# Nanobody mutations at the surface of MutT

The target is the DNA mismatch repair protein MutT, shown here possibly as a single domain.

Target sequence: MSAKLPSFVRVVIQNEKRELLVIFEKKWNCWVFPGGKIEPNETPLEAAKREVFEETNLIIEDSEIVAEQAFDTKNQGRMGYLVKANKYSGEIKIKELDKITDIKFKQIDYDFAVNRLFYPIIFEAD

Starting nanobody, numbered sequentially along the chain: QVQLVESGGGSVQPGESLRLSCQASGRIIGIQGMAWYRQAPGKQRELVARIFANGDIDYGDSAWGRFTISRDNTRNTVYLQMTSLNVEDTAVYYCNGEFLLSARFQLFEEYWGRGTQVTVSS

This is the structural model for those sequences.
Amino acid sequence: MSAKLPSFVRVVIQNEKRELLVIFEKKWNCWVFPGGKIEPNETPLEAAKREVFEETNLIIEDSEIVAEQAFDTKNQGRMGYLVKANKYSGEIKIKELDKITDIKFKQIDYDFAVNRLFYPIIFEAD
Amino acid sequence: QVQLVESGGGSVQPGESLRLSCQASGRIIGIQGMAWYRQAPGKQRELVARIFANGDIDYGDSAWGRFTISRDNTRNTVYLQMTSLNVEDTAVYYCNGEFLLSARFQLFEEYWGRGTQVTVSS
């Protein structure tokens, strides 16, 4: 029996123009929201803050879980958390160049992104 | 769950061709990419070819020029057309898939097939 897969977060960060922050991940060859695996003894909100800083150099100052779902993939359970950053600071910098090739705010409808209507970001990869 | 099933392997003589197939099944919202890897005895597994959702193709160094990857999106299937095979191509060929399983949570998972043997000998 393999070990349980780590739970994970995806973080929604919106600017004053209502654009959403996305990163281009080499592994998936597409744009995704910042995020990653939750480490042992870390809450989802702590993981969101850590991952966003590591990936984008932005500092989340206030955030909340806006959705969560259990998954059973590869016969292993895990939790996914969607975290909304209510307040953040800092300047965007790519800090993990071996994993991330670009970071930008894109015009993406928040309701569309959060409510699972479509997934064009993946299919808009370069 | 998601499964990848390879077919088309077998024994051939040097200079001959083979076409490998890999079909993905299960609850898949999207296919980010599918690939062929191979592993010869005593060697590390290596990329042969990858095709991404947007159609871009990345060929591995050792298989460049003789192999062609293609796909049939209506059947979630990728193919590897191998030509001018030689003894050094003897290996287990593995299908690899990178699939979107949740749009809302952007859950991607990597899956491997069980492999299909290709043997090139006289």

Every structure here is a computed model, and whether a mutation strengthens, weakens or preserves binding is likewise a computed judgment, not a measurement.

## The third CDR loop

Trial 1. Problem: Does the serine 102 to alanine variant outperform the current lead, here the starting design, at binding?

Solution: No, it is predicted to underperform by a wide margin, and the current lead stays. In the lead, the binder's Ser102 packs against the target's Phe71. With alanine, the modelling finds no placement it trusts. Alanine is only slightly smaller, so the listed contact does not explain so large a fall.

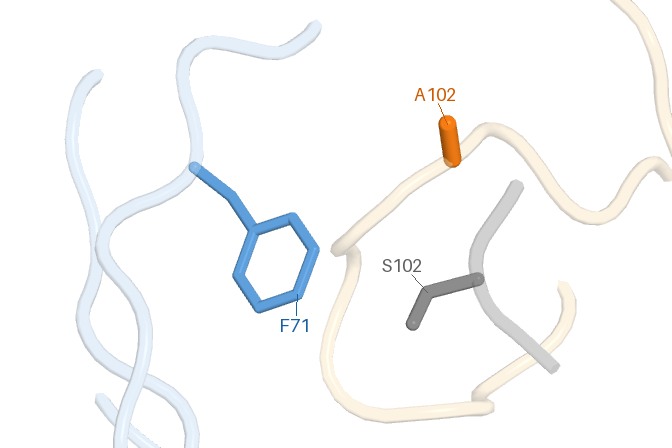
Serine 102 to alanine, laid onto the earlier design's pose, with the old side chain gray, the new one orange and the target's Phe71 blue. Dashes in these pictures mark polar contacts in a single prediction; the text counts only contacts that most of the models share.

Trial 2. Problem: Does arginine 104 to tryptophan reduce binding to the target?

Solution: Yes, the prediction is a large reduction, so the mutation is dropped. The side chain of the binder's Arg104 hydrogen-bonds to the backbone of the target's Val114. The tryptophan variant yields no dependable pose. One inference is that so bulky a side chain is hard to accommodate here.

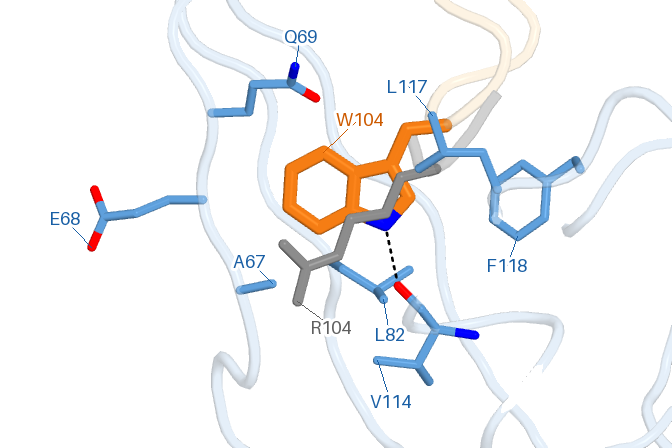
Arginine 104 to tryptophan, near the target's Ala67, Glu68, Gln69, Leu82, Val114, Leu117 and Phe118.

Trial 3. Problem: If the current lead acquires phenylalanine 105 to isoleucine, which direction would binding move?

Solution: Downward, most likely, and a long way; the current lead is unchanged. The binder's Phe105 touches eight target residues: Phe8, Ala67, Glu68, Gln69, Phe71, Gly80, Tyr81 and Leu82. No convincing pose emerges with isoleucine, which is smaller and not aromatic, and so probably fills this site less well.

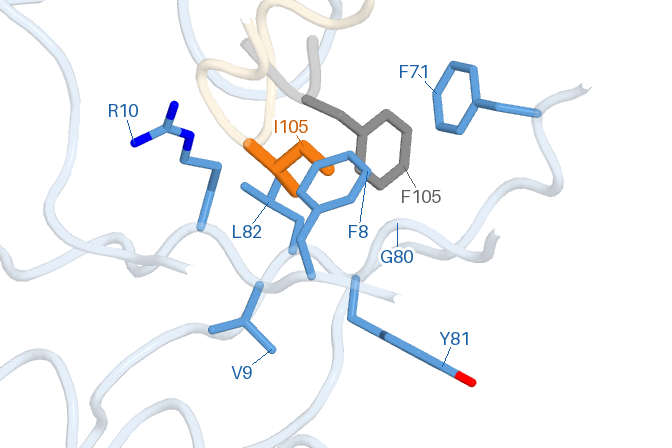
Phenylalanine 105 to isoleucine, laid onto the earlier design's pose, with the target's Phe8, Val9, Arg10, Phe71, Gly80, Tyr81 and Leu82.

Trial 4. Problem: Predict the consequence of leucine 100 to tryptophan for target engagement.

Solution: Probably much weaker engagement, so leucine remains in the current lead. The binder's Leu100 packs against the target's Tyr119. Tryptophan could in principle stack with a tyrosine, yet the model cannot place this variant with confidence. Its extra bulk may be the obstacle.

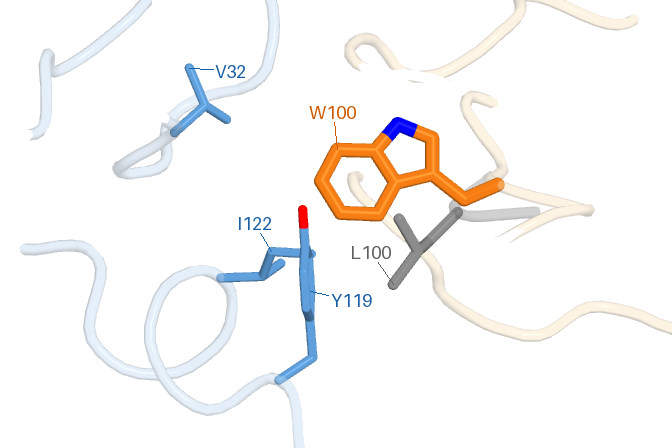
Leucine 100 to tryptophan, laid onto the earlier design's pose, with the target's Val32, Tyr119 and Ile122.

Trial 5. Problem: Does the phenylalanine 108 to aspartate variant outperform the current lead at binding?

Solution: No, it is expected to fall far short, and it is not carried forward. The binder's Phe108 lies against the target's Trp28, Cys30 and Val32. Aspartate leaves the model without a credible pose, plausibly because a negative charge is poorly suited to such a nonpolar patch.

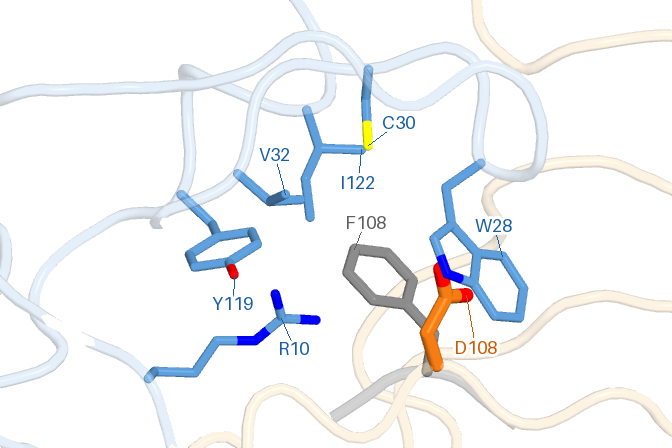
Phenylalanine 108 to aspartate, laid onto the earlier design's pose, with the target's Arg10, Trp28, Cys30, Val32, Tyr119 and Ile122.

Trial 6. Problem: Does serine 102 to arginine reduce binding to the target?

Solution: Yes, sharply, according to the prediction, and the current lead keeps its serine. Ser102 is the small binder residue packed against the target's Phe71. Arginine is much larger and charged, which may be why the model finds no trustworthy arrangement for it.

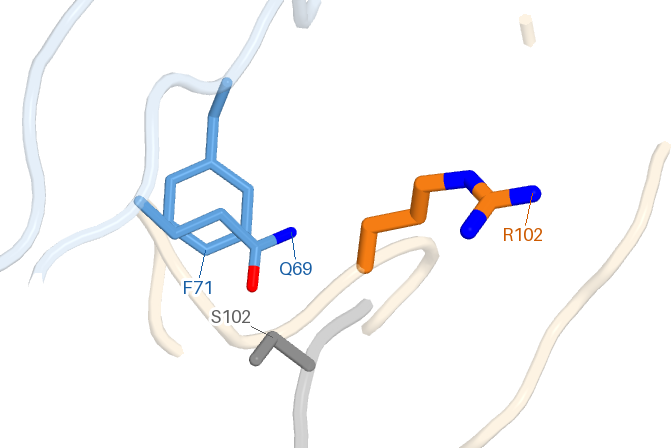
Serine 102 to arginine, laid onto the earlier design's pose, with the target's Gln69 and Phe71.

## The first CDR loop

Trial 7. Problem: If the current lead acquires glycine 30 to asparagine, which direction would binding move?

Solution: Upward, most likely, and the variant becomes the current lead. Gly30 has no steady contact with the target; Asn30 makes only a faint one, with the target's Tyr119. Nearby, the binder's Ile29 now packs on Tyr119, while its Phe52 loses the target's Asn29. These modest shifts only partly account for the predicted gain.

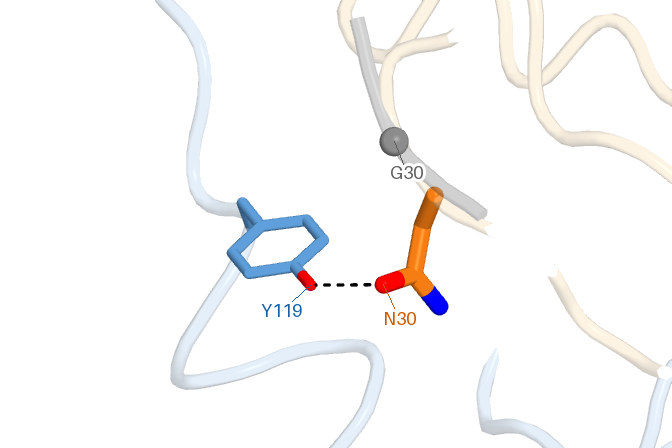
Glycine 30 to asparagine, near the target's Tyr119.

## The second and third CDR loops

Trial 8. Problem: Predict the consequence of combining aspartate 56 to threonine, glutamate 98 to leucine and arginine 104 to phenylalanine for target engagement.

Solution: Probably stronger engagement, and all three mutations enter the current lead. Thr56 makes slight contact with the target's Asn29. At 98, glutamate packed on the target's Trp28; leucine reaches both Lys27 and Trp28. At 104, the side-chain hydrogen bond to the backbone of Val114 gives way to packing on Ala67, Leu82 and Phe118. Elsewhere in the binder, Phe52 packs on the target's Asn29, Asn54 hydrogen-bonds to that same residue, and Glu109 forms a salt bridge with Lys74. Added nonpolar packing may help, but the three mutations came together and their shares cannot be separated.

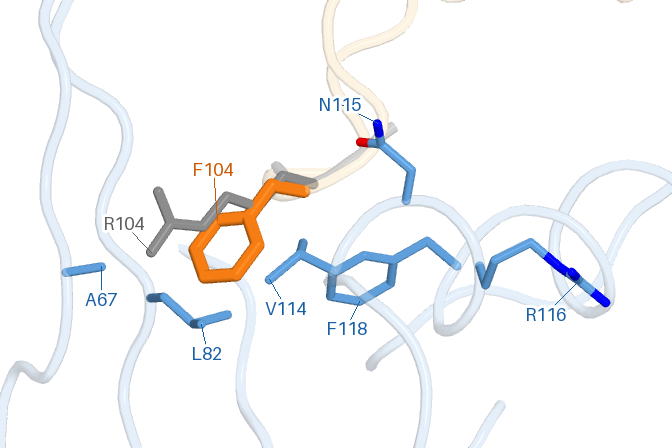
Arginine 104 to phenylalanine, near the target's Ala67, Leu82, Val114, Asn115, Arg116 and Phe118.

Trial 9. Problem: Does the phenylalanine 108 to leucine variant outperform the current lead at binding?

Solution: Yes, it is predicted to outperform, and it becomes the current lead. The contacts do not explain why: the binder's Phe108 touches the target's Trp28, Cys30 and Val32, whereas Leu108 keeps only Trp28. Leucine does at least preserve the nonpolar character of the position.

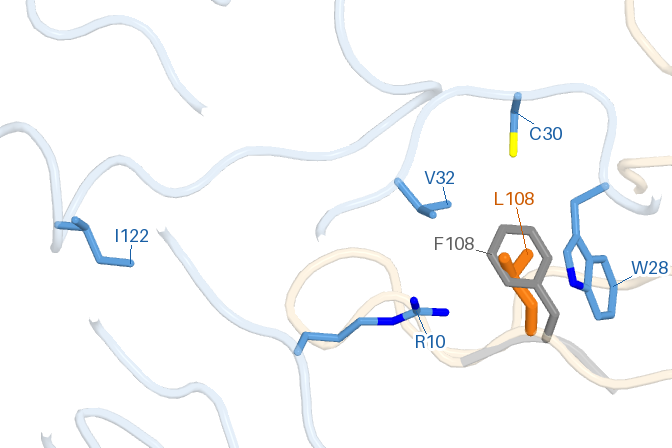
Phenylalanine 108 to leucine, near the target's Arg10, Trp28, Cys30, Val32 and Ile122.

## Across the three loops

Trial 10. Problem: Does isoleucine 29 to tryptophan reduce binding to the target?

Solution: No, binding is predicted to hold at about the same level, and the current lead keeps isoleucine. In this lead, the binder's Ile29 has no steady contact with the target, and neither does Trp29. A side chain that engages nothing firmly probably has little influence either way.

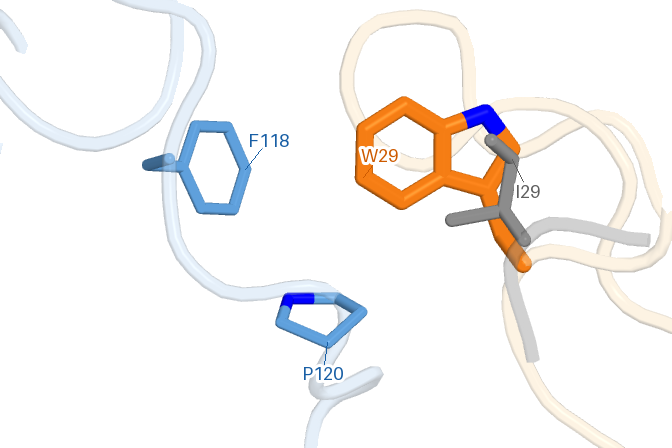
Isoleucine 29 to tryptophan, near the target's Phe118 and Pro120.

Trial 11. Problem: If the current lead acquires asparagine 30 to glycine, phenylalanine 52 to tyrosine and alanine 103 to phenylalanine together, which direction would binding move?

Solution: Downward, most likely, and steeply, so none of the three is kept. Position 30 has no steady target contact before or after. The binder's Phe52 packs on the target's Trp28 and Asn29; Tyr52 keeps only Asn29. Ala103 lightly touches Arg116, Leu117 and Tyr119, while Phe103 packs on Phe118. The binder's Gln1 also gains a hydrogen bond to Asn75, and its Phe104 gains packing on Val114. The lost Trp28 contact may contribute, but the blame cannot be assigned to one mutation.

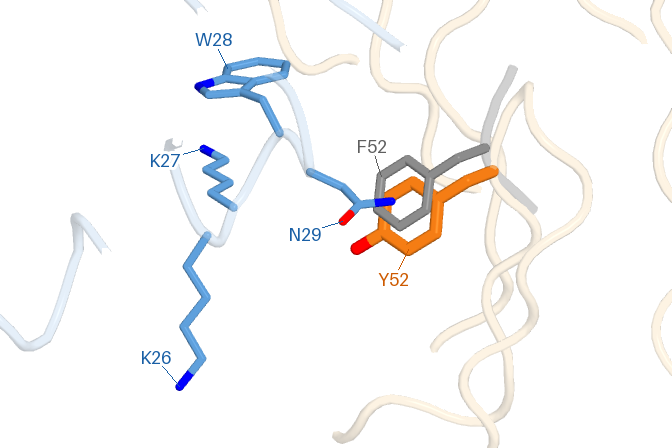
Phenylalanine 52 to tyrosine, near the target's Lys26, Lys27, Trp28 and Asn29.

Trial 12. Problem: Predict the consequence of leucine 98 to lysine for target engagement.

Solution: Probably far weaker engagement, and the current lead stands. The binder's Leu98 packs on the target's Lys27 and Trp28. Lysine gives no pose worth relying on, perhaps because it replaces a nonpolar contact with a positive charge beside another positive charge, Lys27.

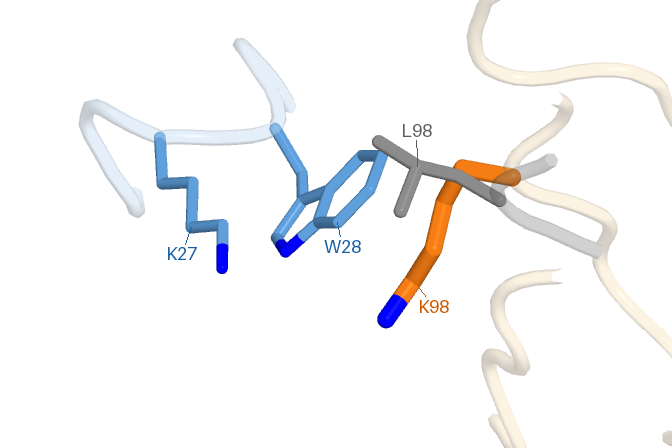
Leucine 98 to lysine, near the target's Lys27 and Trp28.

Trial 13. Problem: Does the variant combining glutamine 32 to glutamate, phenylalanine 52 to threonine and leucine 101 to phenylalanine outperform the current lead at binding?

Solution: No, it is predicted to underperform badly, and the current lead is retained. The side chain of the binder's Gln32 hydrogen-bonds to the backbone of the target's Trp28 and packs on Trp28 and Cys30; Glu32 holds no steady contact. Thr52 still reaches Trp28 and Asn29, and Phe101 still packs on Thr73. The binder's Arg50 moves against Lys27 and Trp28, bringing like charges close, while Leu98 loses Lys27 and Leu108 loses Trp28. Losing the Gln32 contacts is a plausible factor, though the trial does not isolate it.

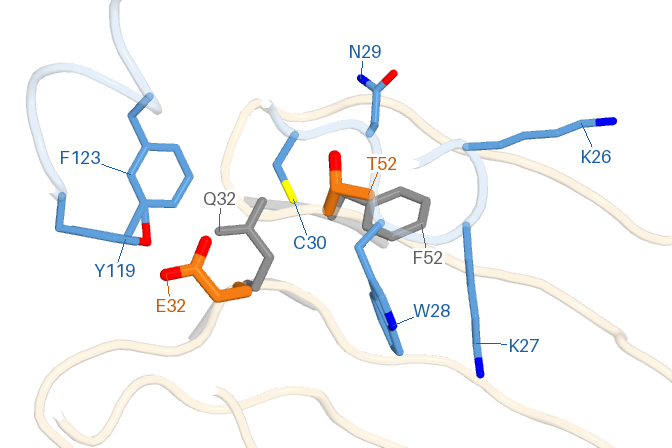
Phenylalanine 52 to threonine and glutamine 32 to glutamate, near the target's Lys26, Lys27, Trp28, Asn29, Cys30, Tyr119 and Phe123.

Trial 14. Problem: Does the combination of isoleucine 29 to aspartate, glutamine 106 to methionine and glutamate 110 to aspartate reduce binding to the target?

Solution: Yes, the predicted reduction is large, and all three are set aside. Ile29 has no steady contact to lose. Gln106 has several: its backbone hydrogen-bonds to the target's Arg10, its side chain hydrogen-bonds to the backbone of Phe33, and it packs on Arg10, Val32, Phe33 and Leu117. Glu110 forms a salt bridge with Lys27, and its backbone hydrogen-bonds to Lys74. The variant has no reliable pose. Methionine lacks glutamine's amide, a possible but unproven cause.

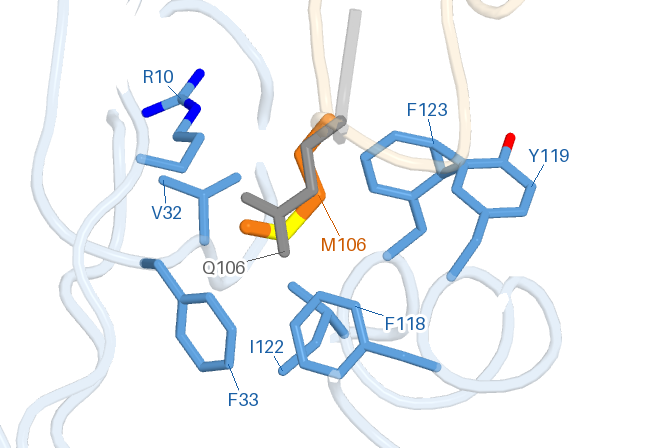
Glutamine 106 to methionine, near the target's Arg10, Val32, Phe33, Phe118, Tyr119, Ile122 and Phe123.

## Within the third loop

Trial 15. Problem: If the current lead acquires leucine 98 to isoleucine, alanine 103 to valine and leucine 108 to phenylalanine together, which direction would binding move?

Solution: Downward, most likely, by a clear but less drastic step, so the current lead remains. Ile98 keeps the target's Trp28 but loses Lys27. Val103 grazes Phe118 in place of Arg116, Leu117 and Tyr119. Phe108 touches Trp28, Cys30 and Val32, where Leu108 has only Trp28, and the backbone of the binder's Phe105 gains a hydrogen bond to Arg10. More contacts thus accompany a weaker prediction, and the contact list does not resolve why.

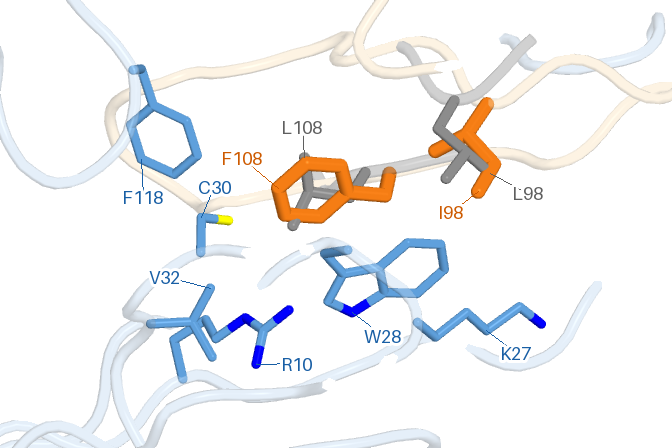
Leucine 108 to phenylalanine and leucine 98 to isoleucine, near the target's Arg10, Lys27, Trp28, Cys30, Val32 and Phe118.

Trial 16. Problem: Predict the consequence of leucine 98 to glutamate for target engagement.

Solution: Probably much weaker engagement, and leucine stays in the current lead. Glutamate is the starting design's residue here, and its charge is opposite to that of the target's Lys27. Even so, no solid pose results. A likely reason is that a charged side chain replaces Leu98's nonpolar packing on Lys27 and Trp28.

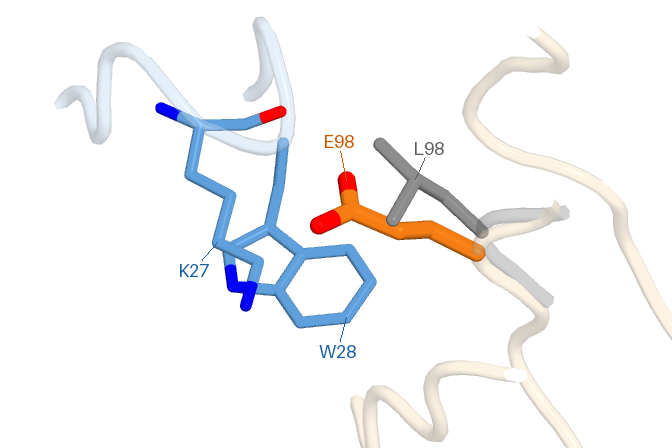
Leucine 98 to glutamate, laid onto the earlier design's pose, with the target's Lys27 and Trp28.

Trial 17. Problem: Does the variant combining glutamine 106 to leucine, leucine 108 to phenylalanine and glutamate 109 to isoleucine outperform the current lead at binding?

Solution: No, it is predicted to underperform heavily, and the current lead is unchanged. Gln106 holds the same contacts with Arg10, Val32, Phe33 and Leu117 as before, Leu108 packs on Trp28, and Glu109 forms salt bridges with the target's Lys74 and Arg78. The variant cannot be placed with confidence. Uncharged isoleucine cannot form those salt bridges, which may matter, but the three changes are not separated.

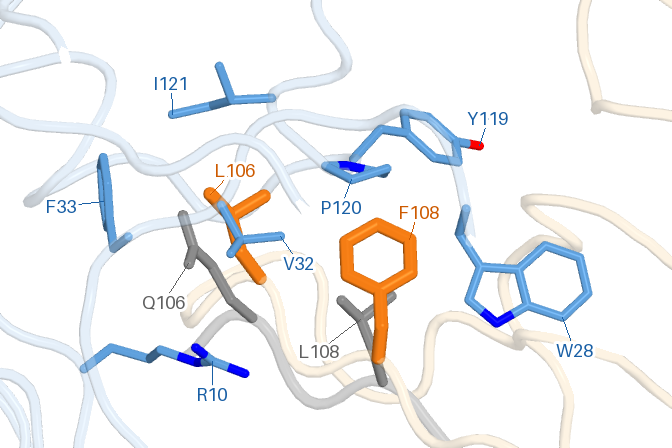
Glutamine 106 to leucine and leucine 108 to phenylalanine, near the target's Arg10, Trp28, Val32, Phe33, Tyr119, Pro120 and Ile121.

## The whole interface

The best design overall is the lead from trial 9. It carries Asn30, Thr56, Leu98, Phe104 and Leu108, and is predicted to bind far better than the starting design, with moderate confidence in its modelled interface.

Final design: QVQLVESGGGSVQPGESLRLSCQASGRIINIQGMAWYRQAPGKQRELVARIFANGTIDYGDSAWGRFTISRDNTRNTVYLQMTSLNVEDTAVYYCNGLFLLSAFFQLLEEYWGRGTQVTVSS

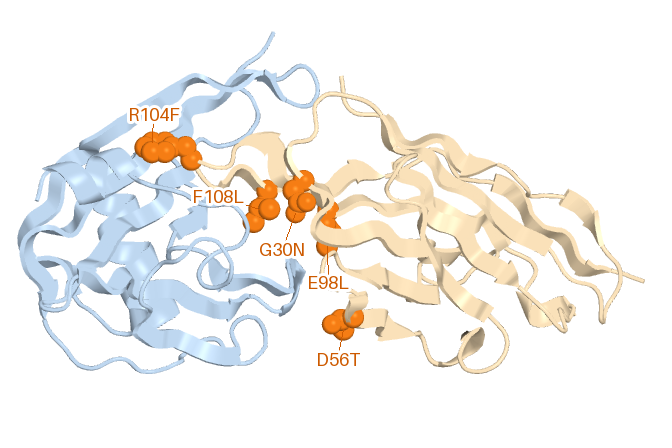
The whole final complex, with the target pale blue, the binder pale orange and the side chains that differ from the start shown as orange spheres.

## What this target wants from a binder

The predictions favor a third loop that carries most of the interface. Position 105 wants phenylalanine, which sits among Phe8, Phe71, Tyr81 and their neighbors; isoleucine fares far worse. Position 102 favors serine, since both alanine and arginine are predicted to fail there, and position 100 favors leucine over tryptophan.

Facing Lys27 and Trp28, position 98 suits leucine. Lysine and glutamate each do badly alone, so neither sign of charge is a safe choice. Position 108 also wants a nonpolar side chain: leucine is predicted to beat phenylalanine, and aspartate is one to avoid. Phenylalanine at 104 belongs to a successful trio, so its own share is unknown; tryptophan, tested there in the starting design, is disfavored.

Polar and charged partners matter too, with more doubt because their replacements were tested only in groups. The predictions favor keeping glutamine at 32 and 106, and glutamate at 109 and 110, where it can pair with the target's Lys27, Lys74 and Arg78.

In the first loop, asparagine at 30 brings a predicted gain that its faint contacts only partly explain, while position 29 tolerates tryptophan without benefit. Counting contacts is not enough: at position 108, the side chain with fewer contacts is the one the predictions prefer.